# A strand laid between two strands: a minibinder against a plasmid stabilization protein

## The surface the binder covers

The target was a plasmid stabilization protein from Cyanobacteriota, possibly one domain of it. The binder, a 78-residue minibinder, covered a groove with a strand on either side: residues 2 to 6 on one, residues 63 to 69 on the other. The target's first helix, from Pro7 to Leu16, and the loop around Tyr51 completed the surface.

The binder's second strand, residues 48 to 57, lay in this groove and made backbone hydrogen bonds to both target strands. Its second helix sat over Gln4 to Ser8, and its third and fourth strands reached the loop. Every structure and every outcome described here was computed by a prediction model; nothing was measured in the laboratory.

Target sequence: MNTQYLPSFIKDLKALKSTPVFEPIQALVFAEIPNITKFEDIANLKKLKGYENAYRIRLGDYRIGVVFDG

Starting design: MEKLTLKFPDEESKKKILKIIEELGLNFKSIQKKFKEYKSVASSSKSNSFYLLVLLKKKGVFLKFDLKNRKVFFIPID

This is the structural model for those sequences.
Amino acid sequence: MNTQYLPSFIKDLKALKSTPVFEPIQALVFAEIPNITKFEDIANLKKLKGYENAYRIRLGDYRIGVVFDG
Amino acid sequence: MEKLTLKFPDEESKKKILKIIEELGLNFKSIQKKFKEYKSVASSSKSNSFYLLVLLKKKGVFLKFDLKNRKVFFIPID
């Protein structure tokens, strides 16, 4: 799957570098998601009702807002 | 400066979302910056793409961008 990252998303992730949540989030967005063949197989994925192509992924205390243009 | 139309789900949600935006330290300039970032990224990729837009702790607001109509939709996330 082709993945694109907003510069501000990358900046926010880098700000977590000293936290325990950094490595799981990094693995999710740079390894797991790019290698997924079916978008719906992403763990803790929730479609945002009433909004086309908008989703959030929950990981611990964090949420990642995603658009899938498929 | 580009003119963006800000969209909310309803008037009740707008009040809650504006409070969340204030708590996150977001302002109109940062929202415009995110819109421009998305426009640049989306213009170079067209099909079956994941766009990772925001990283939020517990509560937040997702920003969905409509490039053609220059709209930003605010979606609360729990």

## The pocket facing position 55

The first variant carried p.Leu55Ile, in the binder's second strand. It ranked far higher than the starting design and became the current lead. Leu55 had packed against the target's Phe9, Asp12, Leu13, Leu16 and Tyr62. Ile55 kept all of these, added Ile25, and gained a hydrogen bond from its backbone to Asp12. The two side chains are equally greasy and equal in size, so the gain probably came from shape: isoleucine branches closer to the backbone.

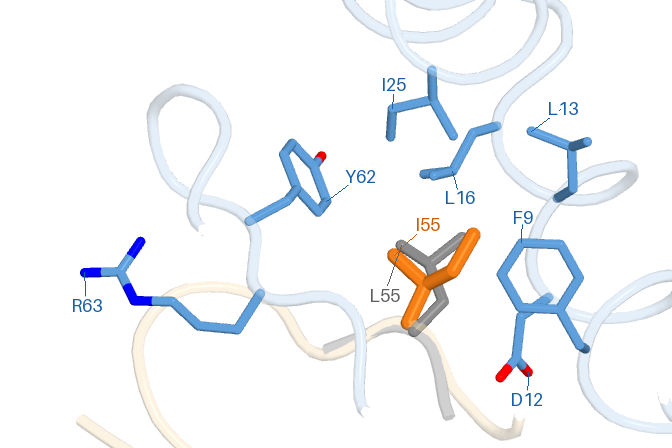
Close-up of p.Leu55Ile with the target's Phe9, Asp12, Leu13, Leu16, Ile25, Tyr62 and Arg63; the old side chain is gray, the new one orange and the target's residues blue. Each close-up shows one of several predicted models, with close polar atoms joined by dashes; only those that persist from model to model count as bonds in the text.

## The second helix and position 62

The next variant paired p.Val41Phe, in the second helix, with p.Phe73Asp, in the fourth strand. It came out behind the current lead in the prediction. Val41 had packed on the target's Gln4 and Leu6, and Phe41 spread further, onto Tyr5 and Pro7. Asp73 still touched the target's Tyr51, as Phe73 had. An acidic group is a poorer partner for an aromatic ring than another ring is, which may have contributed, but the pair was not separated.

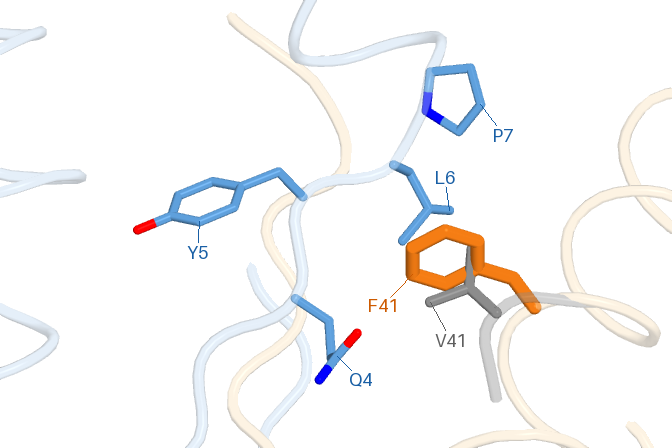
Close-up of p.Val41Phe with the target's Gln4, Tyr5, Leu6 and Pro7.

In p.Phe62Trp, the replacement fell in the third strand. Predicted affinity decreased by a large margin, and the lead stayed as it was. Phe62 had packed on the target's Leu48, Gly65 and Val66; Trp62 held those and also reached Ala54 and Val67. More contact therefore did not mean a better rank. The larger ring system may simply have been too bulky for the site.

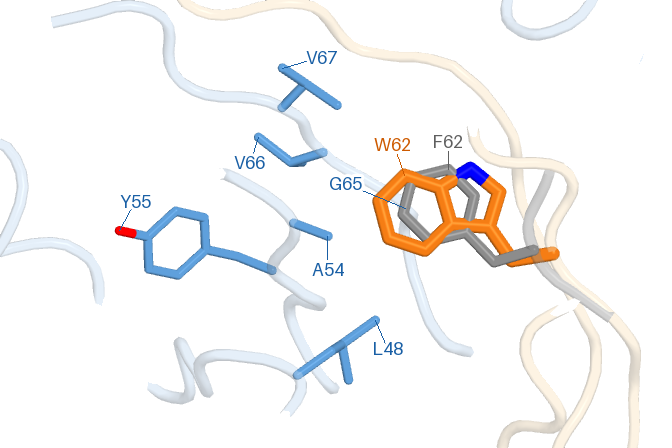
Close-up of p.Phe62Trp with the target's Leu48, Ala54, Tyr55, Gly65, Val66 and Val67.

The same position was then cut back with p.Phe62Ala. This variant, too, ranked far below the current lead. Ala62 kept only a slight contact with Leu48 and lost Gly65 and Val66. Elsewhere, the binder's Lys34 gained a hydrogen bond to Ser8 and a salt bridge to Asp12, while Lys64 lost its hydrogen bond to the backbone of Glu52. The likely reason is that so small a side chain left the greasy patch poorly filled.

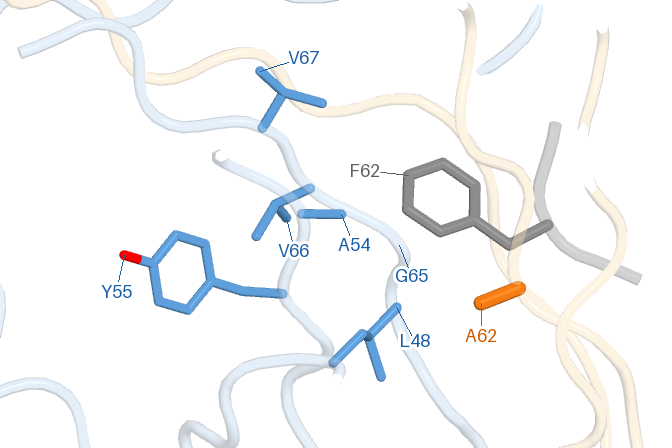
Close-up of p.Phe62Ala with the target's Leu48, Ala54, Tyr55, Gly65, Val66 and Val67.

## The center of the second strand

Two replacements came together in the following variant, p.Leu52Ala and p.Phe73Tyr. It ranked about level with the current lead and was not carried forward. Leu52 had packed on the target's Tyr5, Phe9, Val29 and Val66. Ala52 retained only Tyr5 and Phe9, but its backbone bonds with Gln4 and Leu6 survived. Tyr73 stayed against the target's Tyr51, as one aromatic ring replacing another might be expected to do. The backbone pairing may have cushioned the lost packing.

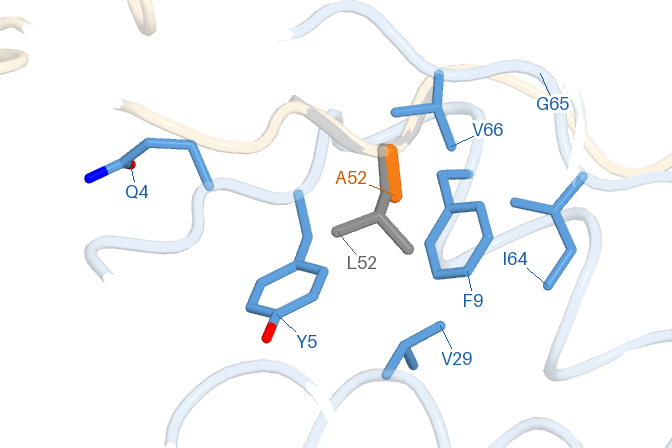
Close-up of p.Leu52Ala with the target's Gln4, Tyr5, Phe9, Val29, Ile64, Gly65 and Val66.

Another pair joined p.Leu52Val to p.Phe62Trp. The predicted effect was strongly negative, and the model gave no pose reliable enough to read contacts from. Trp62 had already ranked far lower on its own, so it could account for the result by itself. What Val52 contributed remained unknown.

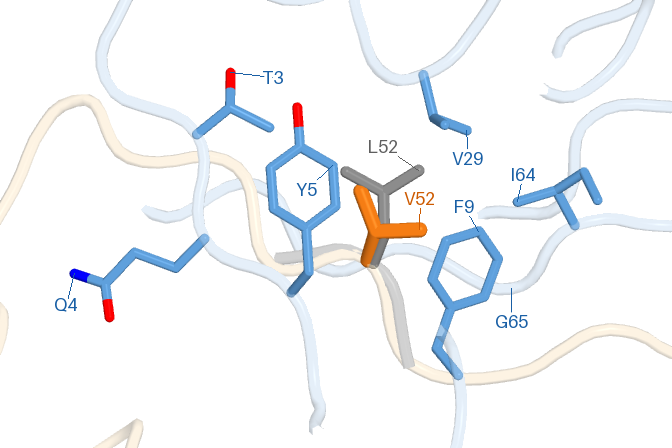
Close-up of p.Leu52Val with the target's Thr3, Gln4, Tyr5, Phe9, Val29, Ile64 and Gly65.

One residue along, the replacement was p.Leu53Phe. It ranked lower than the current lead. Phe53 packed on the target's Leu6 and Val67 just as Leu53 had, and kept its backbone bonds to Ser8 and Gly65 while adding one with Phe9. These contacts do not explain the drop. The larger aromatic side chain won no new packing on the target, so its extra bulk may have been a burden.

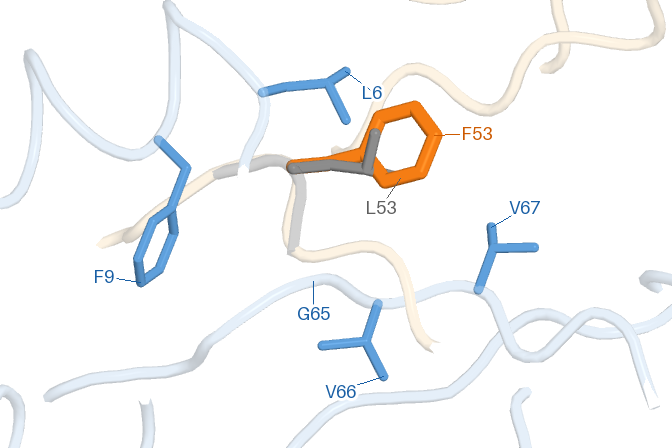
Close-up of p.Leu53Phe with the target's Leu6, Phe9, Gly65, Val66 and Val67.

Position 52 was enlarged in p.Leu52Phe. The prediction placed this variant roughly even with the current lead, which was kept. Phe52 held every contact of Leu52 and added Thr3, Ile33 and Ile64. Against that, the binder's Ser49 lost its hydrogen bond to Asn2, and Leu53 lost its backbone bond to Ser8. Those losses may have offset the greasy contact gained.

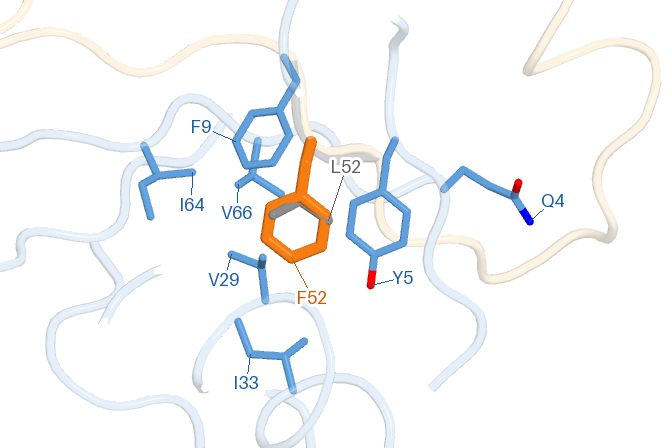
Close-up of p.Leu52Phe with the target's Gln4, Tyr5, Phe9, Val29, Ile33, Ile64 and Val66.

## The end of the strand and its neighbors

The next variant combined p.Leu56Gln, near the end of the second strand, with p.Phe62Leu. It came out ahead in the prediction and became the current lead. At position 56 only the backbone met the target, pairing with Arg63, and that was unchanged. Leu62 kept Leu48 and Gly65 but gave up Val66. Elsewhere, Lys34 gained a hydrogen bond to Ser8 and Ser45 one to Gln4. A polar side chain plausibly suits position 56, where the side chain had no target packing to lose, but the credit cannot be divided between the two replacements.

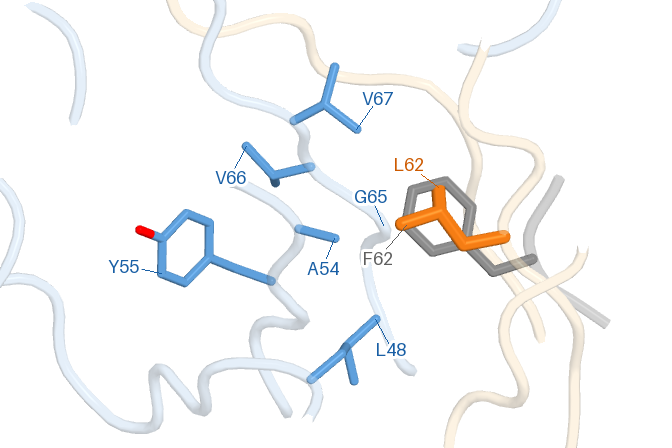
Close-up of p.Phe62Leu with the target's Leu48, Ala54, Tyr55, Gly65, Val66 and Val67.

Two conservative replacements followed, p.Glu37Asp in the second helix and p.Ile75Val in the fourth strand. The variant ranked far lower, and its pose was too uncertain to interpret. In the lead, Glu37 had packed on Leu6, Pro7 and Ser8 and hydrogen-bonded to both the side chain and the backbone of Ser8, while Ile75 had packed on Leu48 and the target's Tyr51. Both new side chains are shorter or smaller, so lost reach is a reasonable suspicion, though which one mattered is unclear.

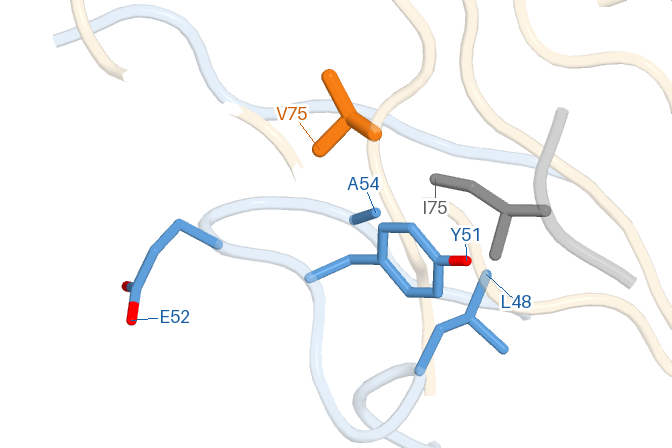
Close-up of p.Ile75Val, laid onto the earlier design's pose, with the target's Leu48, Tyr51, Glu52 and Ala54.

## The loop at Asp61

Here p.Pro9Lys, in a binder loop, was combined with p.Lys58Gly, in the loop after the second strand. Predicted affinity decreased sharply, again without a trustworthy pose. Pro9 had packed on the target's Tyr51. Lys58 had packed on Asp61 and paired with it through the backbone. From this pair alone, neither replacement could be blamed.

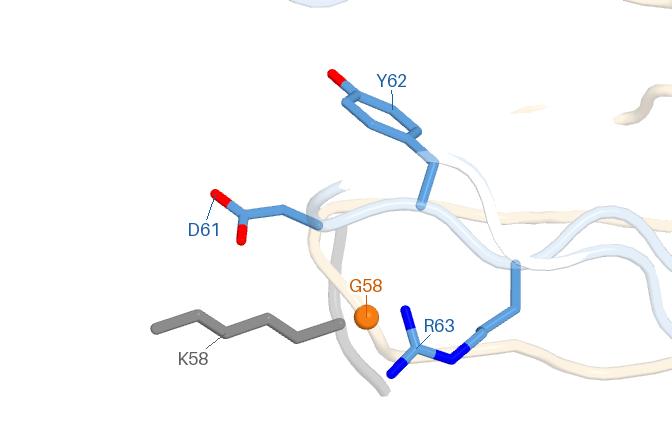
Close-up of p.Lys58Gly with the target's Asp61, Tyr62 and Arg63.

The replacement p.Lys58Gly was also tried alone. It ranked far below the current lead, and once more no dependable pose emerged. Lys58 alone was therefore enough to account for a large drop like the one before, leaving the effect of Lys9 open. Glycine has neither the positive charge nor the side chain that sat beside the acidic Asp61, which probably explains the loss.

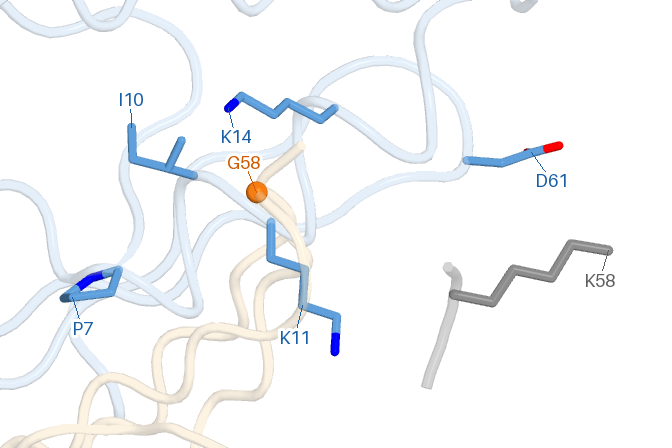
Close-up of p.Lys58Gly, laid onto the earlier design's pose, with the target's Pro7, Ile10, Lys11, Lys14 and Asp61.

## The second strand, side by side

At position 54 the replacement was p.Val54Ile. The predicted effect was strongly negative. The backbone pairing with Gly65 persisted, but Ser45 lost its hydrogen bond to Gln4, and Ile55 lost its backbone bond to Asp12. The side chain had grown only slightly, yet that extra bulk may have disturbed its neighbors.

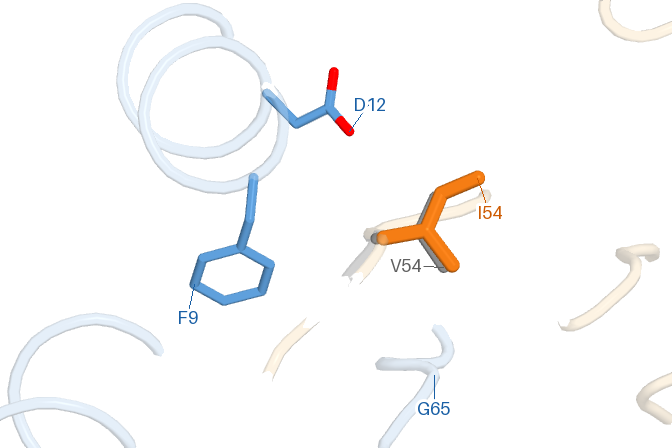
Close-up of p.Val54Ile with the target's Phe9, Asp12 and Gly65.

Next door, p.Ile55Gln put a polar side chain into the pocket. This variant ranked far lower, with no pose firm enough to describe. Ile55 had been surrounded by Phe9, Leu13, Leu16, Ile25 and Tyr62, along with Asp12. Glutamine is similar in size but polar, and burying it among greasy residues probably carried a cost.

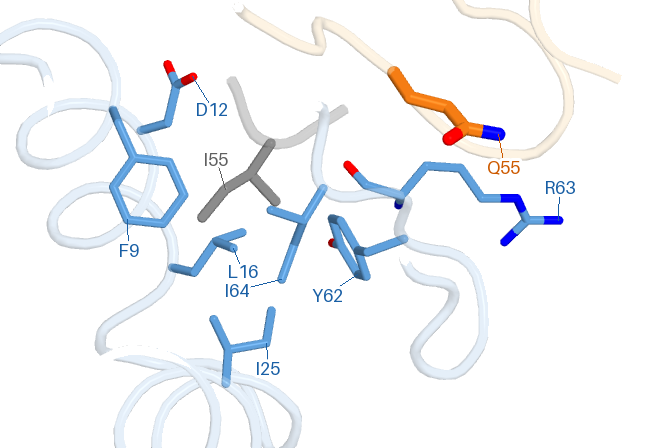
Close-up of p.Ile55Gln, laid onto the earlier design's pose, with the target's Phe9, Asp12, Leu16, Ile25, Tyr62, Arg63 and Ile64.

A further variant joined p.Tyr51Arg to p.Leu62Asn. It came out behind the lead. The binder's Tyr51 had packed on Gln4, Leu6, Val67 and Asp69. Arg51 gained a salt bridge to Asp69 and a hydrogen bond to Gln4, but lost its packing on Leu6 and Val67. Asn62 still touched Leu48 and Gly65, and its side chain hydrogen-bonded to the backbone of Tyr55 and Val66. The new polar bonds apparently did not repay the greasy contact lost, although the two replacements were not tested apart.

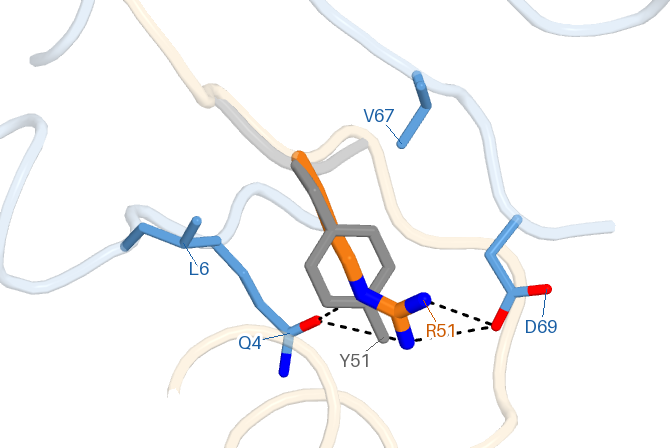
Close-up of p.Tyr51Arg with the target's Gln4, Leu6, Val67 and Asp69.

## Position 50 and the outer contacts

The next pair was p.Ile20Leu, in the first helix, and p.Phe50Ile, in the second strand. Its rank was about the same as the lead's, and the lead stood. Position 20 had no steady contact with the target before or after. Phe50 had packed on Met1, Phe39, Val66 and Phe68; Ile50 gave up Val66 and took on Ile33. One greasy side chain had replaced another, which fits the flat result.

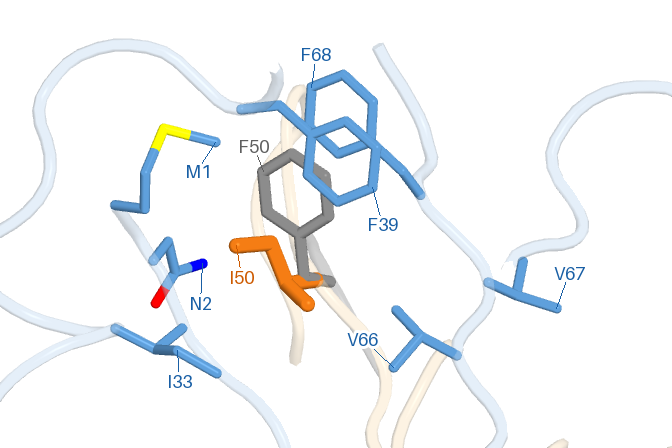
Close-up of p.Phe50Ile with the target's Met1, Asn2, Ile33, Phe39, Val66, Val67 and Phe68.

Then p.Pro9Lys returned, this time with p.Leu53Gln. The variant ranked higher and became the current lead. Lys9 packed on Gly50 as well as the target's Tyr51. Gln53 kept Leu6 but dropped Val67, while its backbone held Gly65 and gained bonds with Ser8 and Phe9. Both sites had only modest greasy contact, so polar side chains may have been easily accommodated there. Which replacement helped more is unknown.

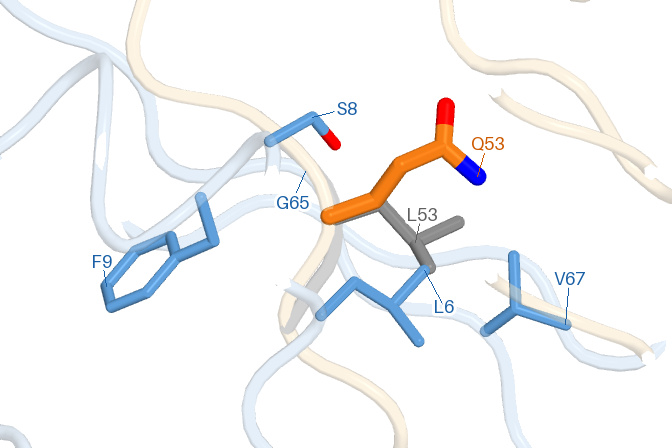
Close-up of p.Leu53Gln with the target's Leu6, Ser8, Phe9, Gly65 and Val67.

Against this lead, p.Phe50Ile was combined with p.Lys64Ala, in the third strand. The pair ranked far lower. Ile50 kept Met1, Phe39 and Phe68 but lost Val66. Lys64 had hydrogen-bonded through its side chain to the backbone of Glu52; Ala64 could not, and merely packed on the target's Tyr51. Because Ile50 had come out level in the earlier pair, suspicion falls on the lost lysine, but the lead had changed in between and Ala64 was never tried alone.

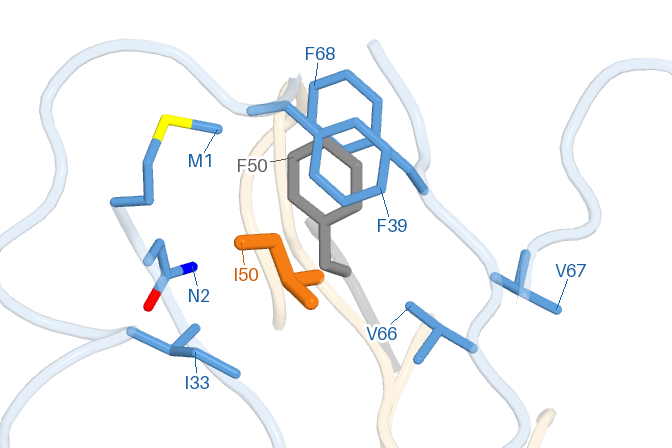
Close-up of p.Phe50Ile with the target's Met1, Asn2, Ile33, Phe39, Val66, Val67 and Phe68.

## The best-ranked design

The variant with Lys9 and Gln53 remained the best of the run. It also carried Ile55, Gln56 and Leu62, and it ranked far above the starting design in the prediction.

Final design: MEKLTLKFKDEESKKKILKIIEELGLNFKSIQKKFKEYKSVASSSKSNSFYLQVIQKKKGVLLKFDLKNRKVFFIPID

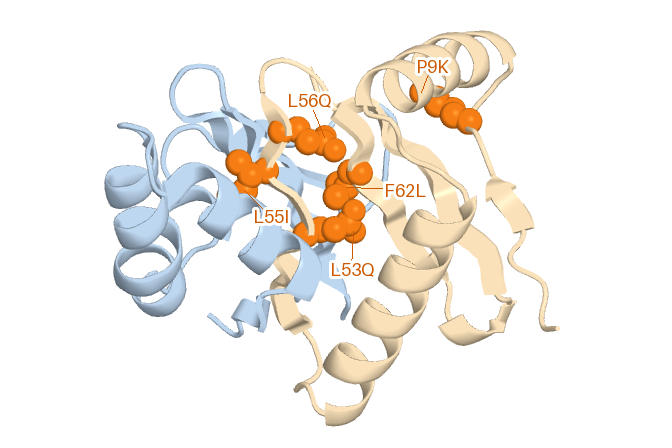
The whole final complex, with the target in pale blue, the binder in pale orange and the side chains that differ from the start shown as orange spheres.

## What this target wants from a binder

The predictions favored a strand that pairs through its backbone with both target strands, anchored by a greasy side chain at position 55. Isoleucine ranked well above leucine there, and glutamine fell far behind. Position 62 favored a middle-sized greasy side chain: tryptophan and alanine each ranked far lower, while leucine was part of an improved pair. Position 54 favored valine over the slightly larger isoleucine.

Position 58 called for lysine beside the acidic Asp61, and glycine is best avoided there. Position 52 looked tolerant, since phenylalanine held level, as did alanine in a pair. Position 50 accepted isoleucine in one pair but not in another, so a greasy side chain remains the cautious choice.

Polar side chains appeared in improved pairs at positions 9, 53 and 56, where packing on the target was light or absent; at 53, phenylalanine ranked lower. Keeping Glu37, Tyr51, Lys64 and Ile75 is prudent, though each was changed only alongside another residue. Above all, added contacts were a poor guide by themselves: Trp62 touched more of the target and still ranked far lower.